# Nanobody recognition of the UPF0102 protein ES1_20400

The target is the UPF0102 protein ES1_20400 from Eubacteriales.

Target sequence: MQANNERAVKGKLGEDFTADYLVKNGYDIITRNYRKPCGEIDIVASKGDILVFVEVKTRRYRSLVSGVEAVGYKKKGRIIATADCFLAEYGEEKQIRYDIAEVTVSTGDAVRVIDFRYFKDAFDTTGYETQF

Starting nanobody, numbered sequentially along its chain: ELQLVESGGGLVQAGGSLTVSCAASGRFSIILPMGWSRQAPGKERELVAGITYGGRAKYADTVKGRFTISRDNAKNTLYLQMNSLKPEDTAMYYCAAKAVYGDDPTKVYWGQGTQVTVSG

Backbone model:
């Protein structure tokens, strides 16, 4: 294993697993690793009239609970801002959904996915709407 | 905290144009939606236009086609270009925003307003 790529390999493993899960469940992957100065979106996918912005959290077994349950107000705000940028470019009206994928990988040399949890509609834009 | 200051209001003839601006300053991580609301004497405040961080805009039916909202995220400034103004557009215009700053996603920040008066 190349030591300088260990974190990158883990992150890519989690994203690849999540993307494959989405395709197997009928989603089209529109783009991955969409980045703007305000933040980034790991996966953008669509199925029918739904456009989904997916945050992928990859962790090793026995990590403290700080991933999915700890996606805080600031992280949500940055994901929403980045999705707003994507939507301005996309130009098509679809229902929007924000999902979270939690990927748990094994410890040791042969890193593999040992648990996968997918949370549809994990959060919404409550509080961030243009209604004042 | 986030502070909003409007400018550019004034008296304009019906059919004329005016641009109002709102400068944001203070403590915040990112300003998400911004918008303009207005309140005429004896009426409730109404949303005129809103804009997302990415620039997608929505308008009240009464101003659609005449008003254009825009924002400059680098300057944290919000604009409202008002064309084909009518006397019924006369109101105090308020800037509004929601910002990432602590853990309260429902907090709305308001400016003090700028008066727009349209004479017939």
């Amino acid at each position: 294993m190349q030591a300088n790529n260990e974190r990158a390999v883990k992150g890519k493993l989690g994203e690849d697993f999540t993307a494959d899960y989405l395709v197997k469940n009928g989603y089209d992957i529109i783009t991955r690793n969409y980045r703007k100065p305000c933040g980034e979106i790991d996966i953008v996918a669509s199925k029918g009239d739904i456009l989904v912005f997916v945050e992928v959290k990859t962790r090793r077994y026995r990590s403290l609970v700080s991933g999915v349950e700890a996606v805080g107000y600031k992280k949500k705000g940055r994901i929403i801002a980045t999705a707003d940028c994507f939507l301005a470019e996309y130009g098509e009206e679809k229902q929007i959904r924000y999902d979270i994928a939690e990927v748990t990988v094994s410890t040791g040399d042969a890193v593999r996915v040992i648990d996968f949890r997918y949370f549809k509609d994990a959060f919404d834009t409550t509080g961030y709407e243009t209604q004042f | 905290e986030l502070q909003l200051v409007e400018s550019g209001g004034g008296l304009v003839q019906a059919g004329g144009s005016l641009t109002v601006s709102c400068a944001a300053s203070g403590r915040f991580s990112i300003i998400l939606p911004m918008g303009w609301s207005r309140q005429a004497p004896g009426k409730e405040r109404e949303l005129v236009a809103g804009i997302t961080y990415g620039g997608r805009a929505k308008y009240a039916d009464t101003v659609k086609g005449r008003f254009t909202i825009s924002r400059d995220n680098a300057k944290n400034t919000l604009y409202l270009q008002m064309n084909s103004l009518k006397p019924e557009d006369t109101a105090m215009y308020y800037c509004a925003a929601k910002a990432v700053y602590g853990d309260d996603p429902t907090k709305v920040y308001w400016g003090q307003g700028t008066q727009v008066t349209v004479s017939g």

Every structure and binding outcome here is a prediction from a modelled interface, not a measurement.

## 1. T52R in CDR2

For the T52R mutant, we'd expect binding on par with the starting design's. The binder's threonine rests against target D84, and arginine keeps that contact while adding a salt bridge to it. The charges are complementary, but the cost of desolvating them and ordering a long side chain may cancel the gain. The starting design remains the running best.

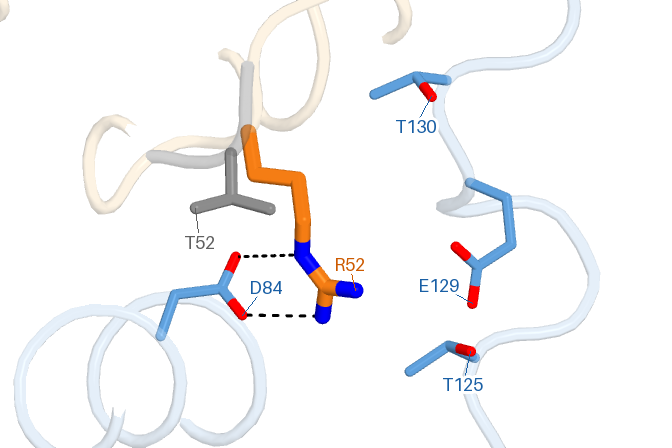
T52R with target D84, T125, E129 and T130, showing the old side chain in gray, the new one in orange and target residues in blue. These views use one predicted model apiece and draw its polar contacts as dashes; the description keeps to bonds found in a majority of the models.

## 2. T106Q and V108T in CDR3

Engineered into the running best, T106Q and V108T are together predicted to tighten binding. T106 only grazes target G127, whereas the longer glutamine lies against both G127 and Y128. At binder position 108, threonine is close to valine in shape and keeps the contact with target F132, which framework residue L47 now also reaches. Glutamine's reach is a plausible source of the gain, but neither mutation is tested alone. Both are carried forward.

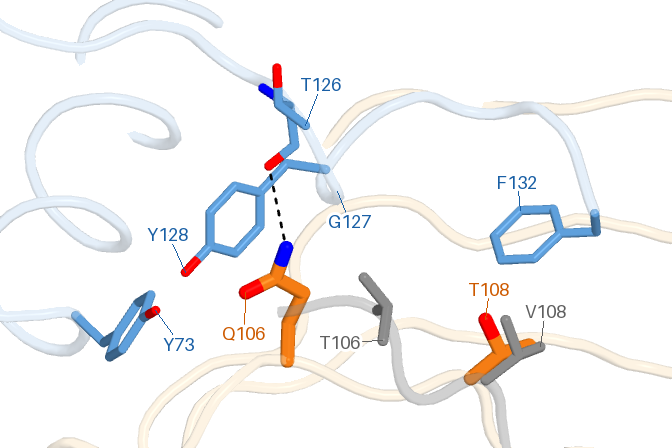
T106Q and V108T with target Y73, T126, G127, Y128 and F132, the old binder overlaid on the new pose.

## 3. T52R alongside Q106 and T108

If T52R is engineered into this updated binder, the target is expected to find it an essentially unchanged partner. Where threonine simply touches target D84, arginine also pairs with the charges of D84 and E129. Meanwhile, binder K98 loses its hydrogen bond to the target's E129 backbone, and Q106 its packing against target G127. The new interactions appear to be traded for existing ones, and T52 stays.

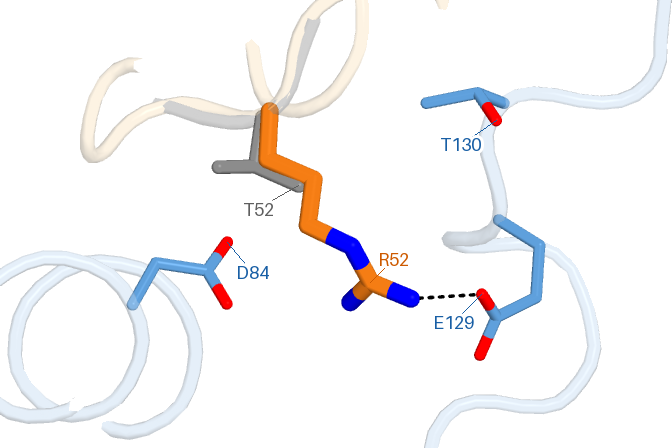
T52R with target D84, E129 and T130.

## 4. I30R in CDR1

For the I30R mutant, we'd expect binding to be far weaker than the running best's. The isoleucine makes only light contact with target C38 and A81, yet with arginine the binder cannot be placed reliably on the target. There are thus no new contacts to interpret. A long, charged side chain may be a poor match for these small, weakly polar neighbours, especially with target R78 close by. I30 is kept.

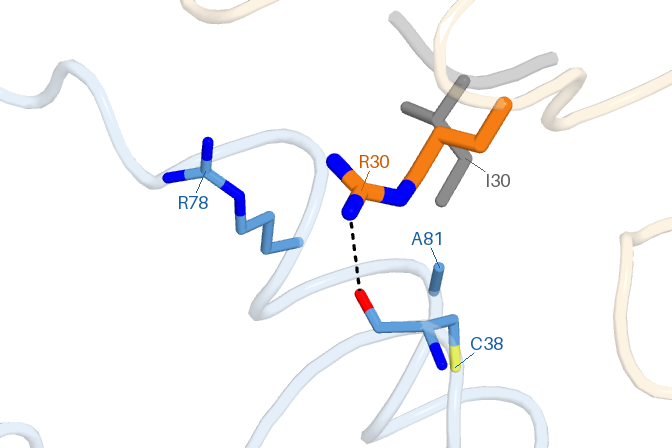
I30R with target C38, R78 and A81.

## 5. D104N in CDR3

Introduced into the running best, D104N tightens predicted binding. Aspartate and asparagine both merely brush target Y73, so the mutation removes a negative charge with little change in shape or direct contact. Binder V100 moves its packing from target Y128 to Y73, and L47 loses contact with target F132. These exchanges do not clearly explain the gain, although a neutral amide may be easier to hold at the edge of the interface. D104N is carried forward.

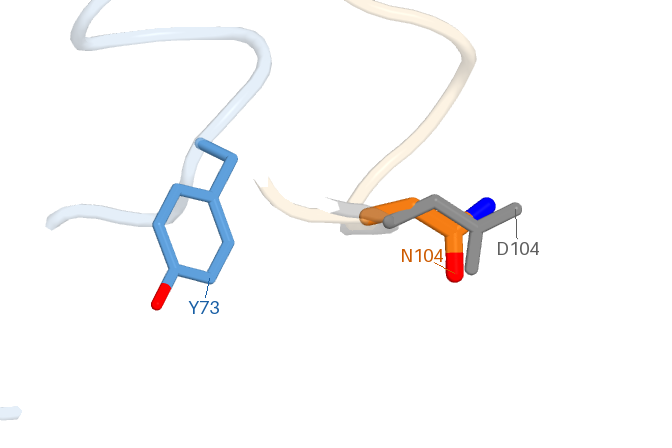
D104N beside target Y73.

## 6. G54E in CDR2

If G54E is engineered into this binder, the target is predicted to find it a much looser partner. The glycine sits just within reach of the target helix bearing D84, C85 and A88, and the glutamate mutant yields no trustworthy model of the complex. There may be too little room for a side chain here, and a carboxylate near target D84 could add repulsion. G54 stays.

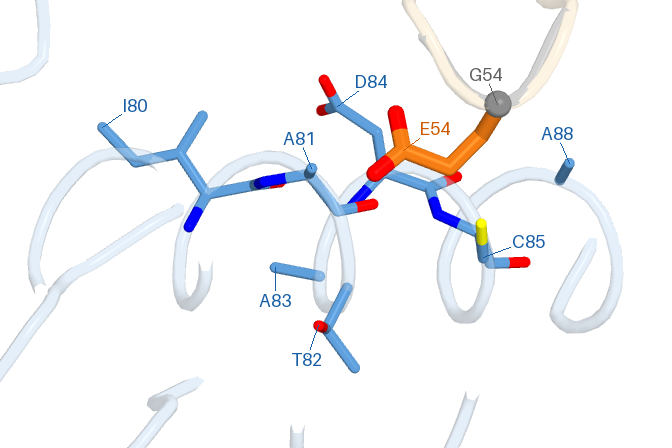
G54E overlaid on the earlier design's pose, with target I80 through C85 and A88.

## 7. D103F in CDR3

For the D103F mutant, we'd expect much weaker binding than the running best's. The aspartate skims target G72, Y73 and K74, while phenylalanine skims only Y73. Binder L47 regains target F132, and the contacts alone do not account for so large a drop. Possibly the ring is left exposed, or the aspartate supports the loop's shape or a longer-range attraction to target K74. D103 is retained.

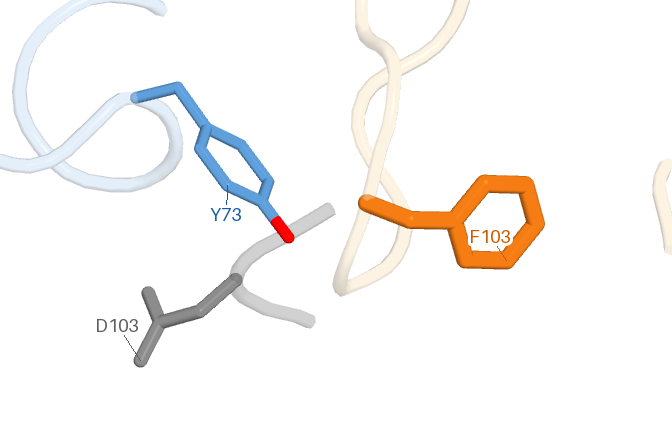
D103F beside target Y73, with the old binder superimposed on the new pose.

## 8. R56S in CDR2 and V100L in CDR3

Built into the running best, R56S and V100L greatly loosen modelled binding. R56 lies against target L87 and A88, whereas serine hydrogen-bonds to target T125. Binder position 100 leaves target Y73 for C38. The whole nanobody shifts: I30 and L32 come away from target G77, L32 also leaves Y128, and I30, L47 and T52 meet target C85, T130 and T125, respectively. The new arrangement seems a poorer fit, though the effect cannot be assigned to either mutation. Neither is kept.

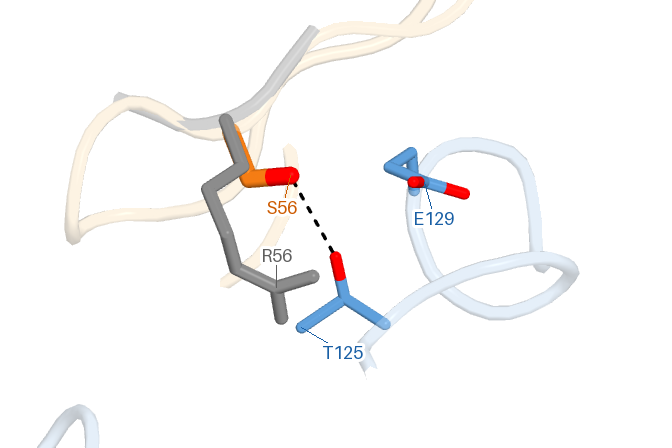
R56S with target T125 and E129, the old binder overlaid on the new pose.

## 9. P105R in CDR3

If P105R is engineered into this binder, the target is expected to hold it about as tightly as before. Proline sits against target Y73, and arginine preserves that packing while adding a hydrogen bond to the same residue. Binder K98 and V100 also gain contact with target Y128, and L47 with F132. Exchanging a rigid proline for a flexible residue may cost as much as these additions return. P105 remains.

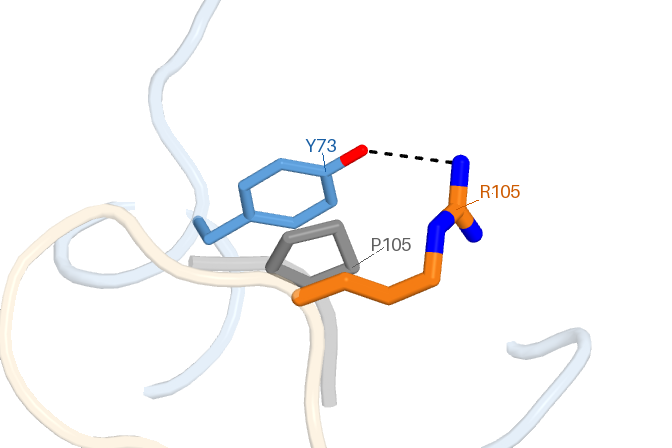
P105R beside target Y73.

## 10. R56Q in CDR2 and K98R in CDR3

For the mutant carrying R56Q and K98R, we'd expect binding to be weaker than the running best's. Binder position 56 exchanges target L87 and A88 for T125. K98 hydrogen-bonds to the target backbone at G127 and Q131 and lies against G127 and F132, but arginine engages only Q131.

The nanobody shifts, with I30, L32, L47 and T52 changing contacts as in mutant 8. Both mutants replace R56, which suggests that its long side chain helps set the binding orientation, although neither isolates it. The running best is unchanged.

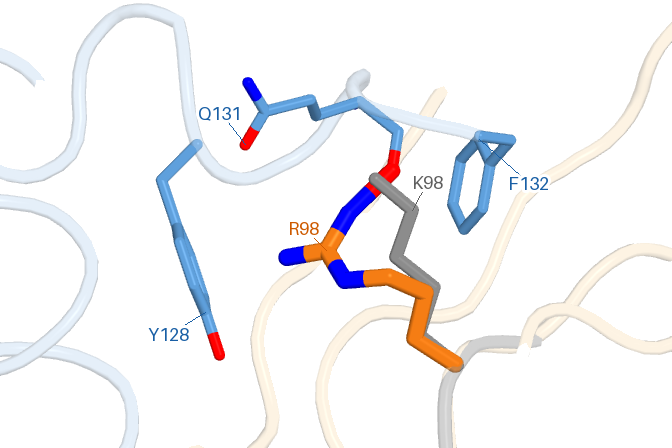
K98R with target Y128, Q131 and F132, the old binder superimposed on the new pose.

## 11. G35P in CDR1 and G102S in CDR3

Engineered into the running best, G35P and G102S are predicted to loosen binding sharply. G102 makes a backbone-to-backbone hydrogen bond with target K74, while serine finds no lasting contact. Binder position 35 swaps a glancing contact with target F132 for one with T130. The pose moves, bringing L47 and K58 onto target F132 while separating I30 from target G77, L32 from A81 and P33 from T130. Either glycine may permit a backbone shape that its replacement resists, but their effects cannot be separated. Both glycines stay.

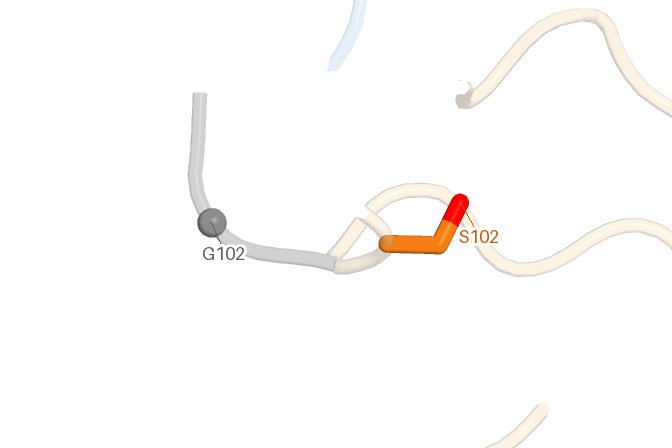
G102S with the old binder overlaid on the new pose and no target residue near enough to draw.

## 12. S29D in CDR1

If S29D is engineered into this binder, the target is predicted to find it a tighter partner. In the running best, serine rests against target K74. Aspartate keeps that contact and adds a salt bridge to the lysine, while binder L47 regains target F132. The gain plausibly comes from placing a short acidic side chain where a positive partner is already within reach, at little cost in flexibility. S29D is carried forward.

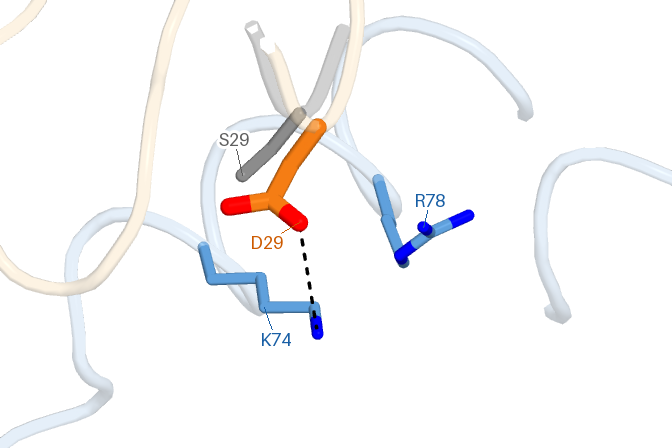
S29D with target K74 and R78.

## 13. Q106F in CDR3

For the Q106F mutant, we'd expect binding to be on par with the running best's. Glutamine lies along target G127 and Y128 and hydrogen-bonds to the G127 backbone. Phenylalanine gives up G127 and settles against target Y73 and Y128, while binder G102 and D103 gain hydrogen bonds to the target's K74 backbone. The aromatic and polar arrangements appear to be of similar value. Q106 is retained.

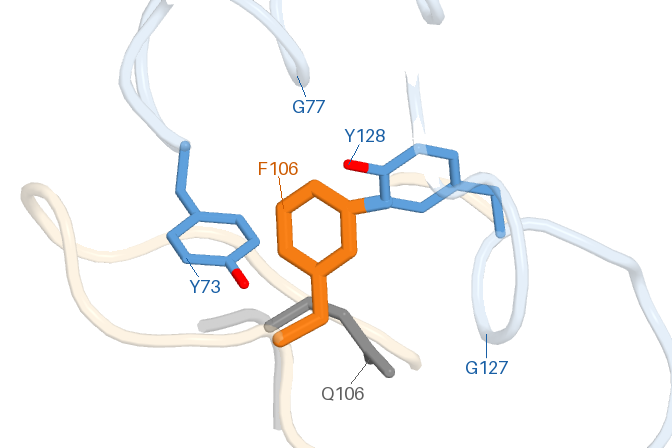
Q106F with target Y73, G77, G127 and Y128.

## 14. V100A in CDR3

Introduced into the running best, V100A loosens predicted binding. Valine sits against target Y73, which the smaller alanine scarcely reaches. Binder D29 also switches its salt bridge from target K74 to R78, and Q106 loses its hydrogen bond to target G127. Valine's branched side chain probably supplies useful nonpolar contact and may steady neighbouring interactions. V100 stays.

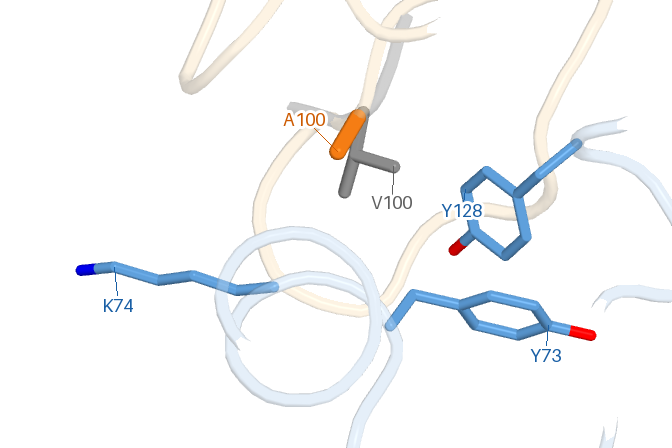
V100A with target Y73, K74 and Y128.

## 15. M34V in CDR1 and G54M in CDR2

If M34V and G54M are engineered into this binder, the target is expected to find it a far looser partner. M34 has only marginal contact with target F132, as G54 has with target D84, C85 and A88. The double mutant has no dependable bound arrangement. Its resemblance to G54E fits a lack of space at position 54, whatever the charge, but M34V could also disturb the nanobody's internal packing. Neither mutation is kept.

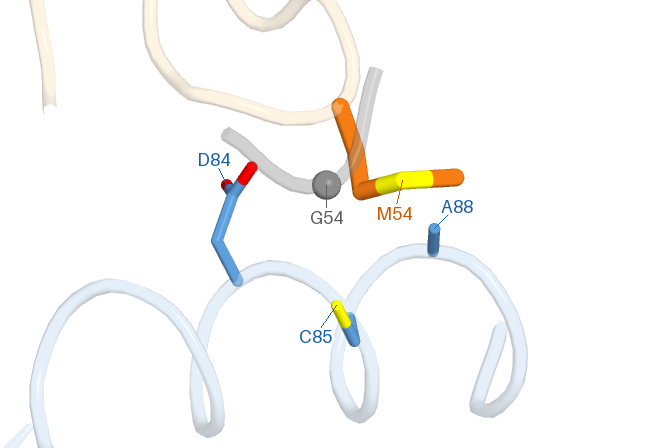
G54M with target D84, C85 and A88.

## 16. I51H in CDR2

For the I51H mutant, we'd expect binding to be far weaker than the running best's. Both side chains only graze target T130, so direct contact does not explain the loss. Elsewhere, binder I30 parts from target A81, and L47 from F132. This isoleucine usually faces a nanobody's core, and a polar ring there may distort the support beneath the binding loops. I51 is retained.

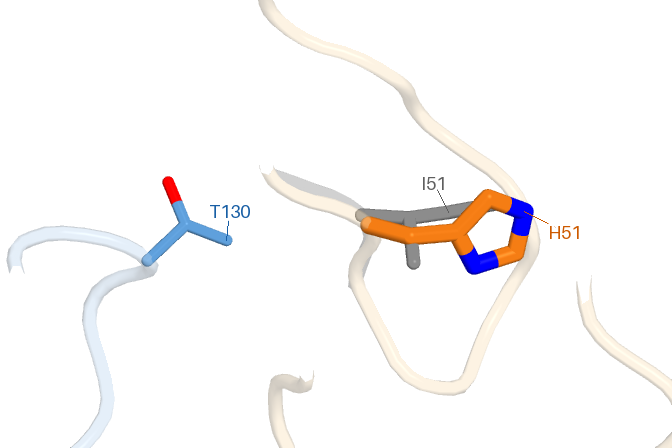
I51H beside target T130.

## What this target wants from a binder

The best design overall is mutant 12, which carries S29D, D104N, T106Q and V108T. Its predicted binding is far stronger than the starting design's, and its interface is modelled with moderate confidence.

Final sequence: ELQLVESGGGLVQAGGSLTVSCAASGRFDIILPMGWSRQAPGKERELVAGITYGGRAKYADTVKGRFTISRDNAKNTLYLQMNSLKPEDTAMYYCAAKAVYGDNPQKTYWGQGTQVTVSG

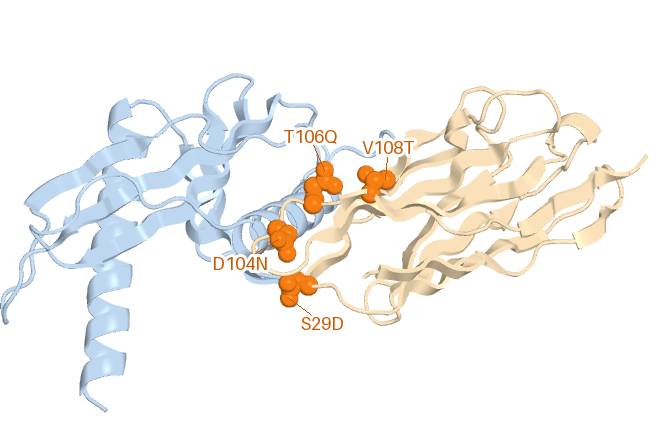
The final complex, with the target in pale blue, the binder in pale orange and side chains that differ from the start as orange spheres.

The predictions favor a binder that spans the target's helical surface from Y73 to A88 and its terminal loop from G127 to F132. On the helical surface, they favor a short acid at binder position 29 to pair with target K74, and nonpolar I30 and L32 over target G77 and A81. Binder V100 and P105 cover target Y73, with valine preferred to alanine at 100 and arginine tolerated at 105. Farther along, binder T52 and Y53 meet target D84, Y53 also covers C38 and C85, and the long R56 reaches target L87 and A88.

At the terminal loop, the favored design uses K98 and Q106 to hydrogen-bond to the target backbone, although phenylalanine at 106 is predicted to serve about as well. Binder P33, L47, A96, T108 and W110 form a largely nonpolar surround for target F132. Several of these positions, like L32 and Y53, are never varied, so their roles rest on modelled contacts alone.

The predictions also favor neutral asparagine over aspartate at binder position 104, and glycine at 54. They disfavor arginine at 30, histidine at 51 and phenylalanine at 103, even though the residues replaced make only light contact when tested. Paired mutations that replace R56, or G35 and G102, shift the pose and weaken predicted binding. Extra salt bridges or hydrogen bonds from arginine at 52 or 105 bring no clear predicted gain.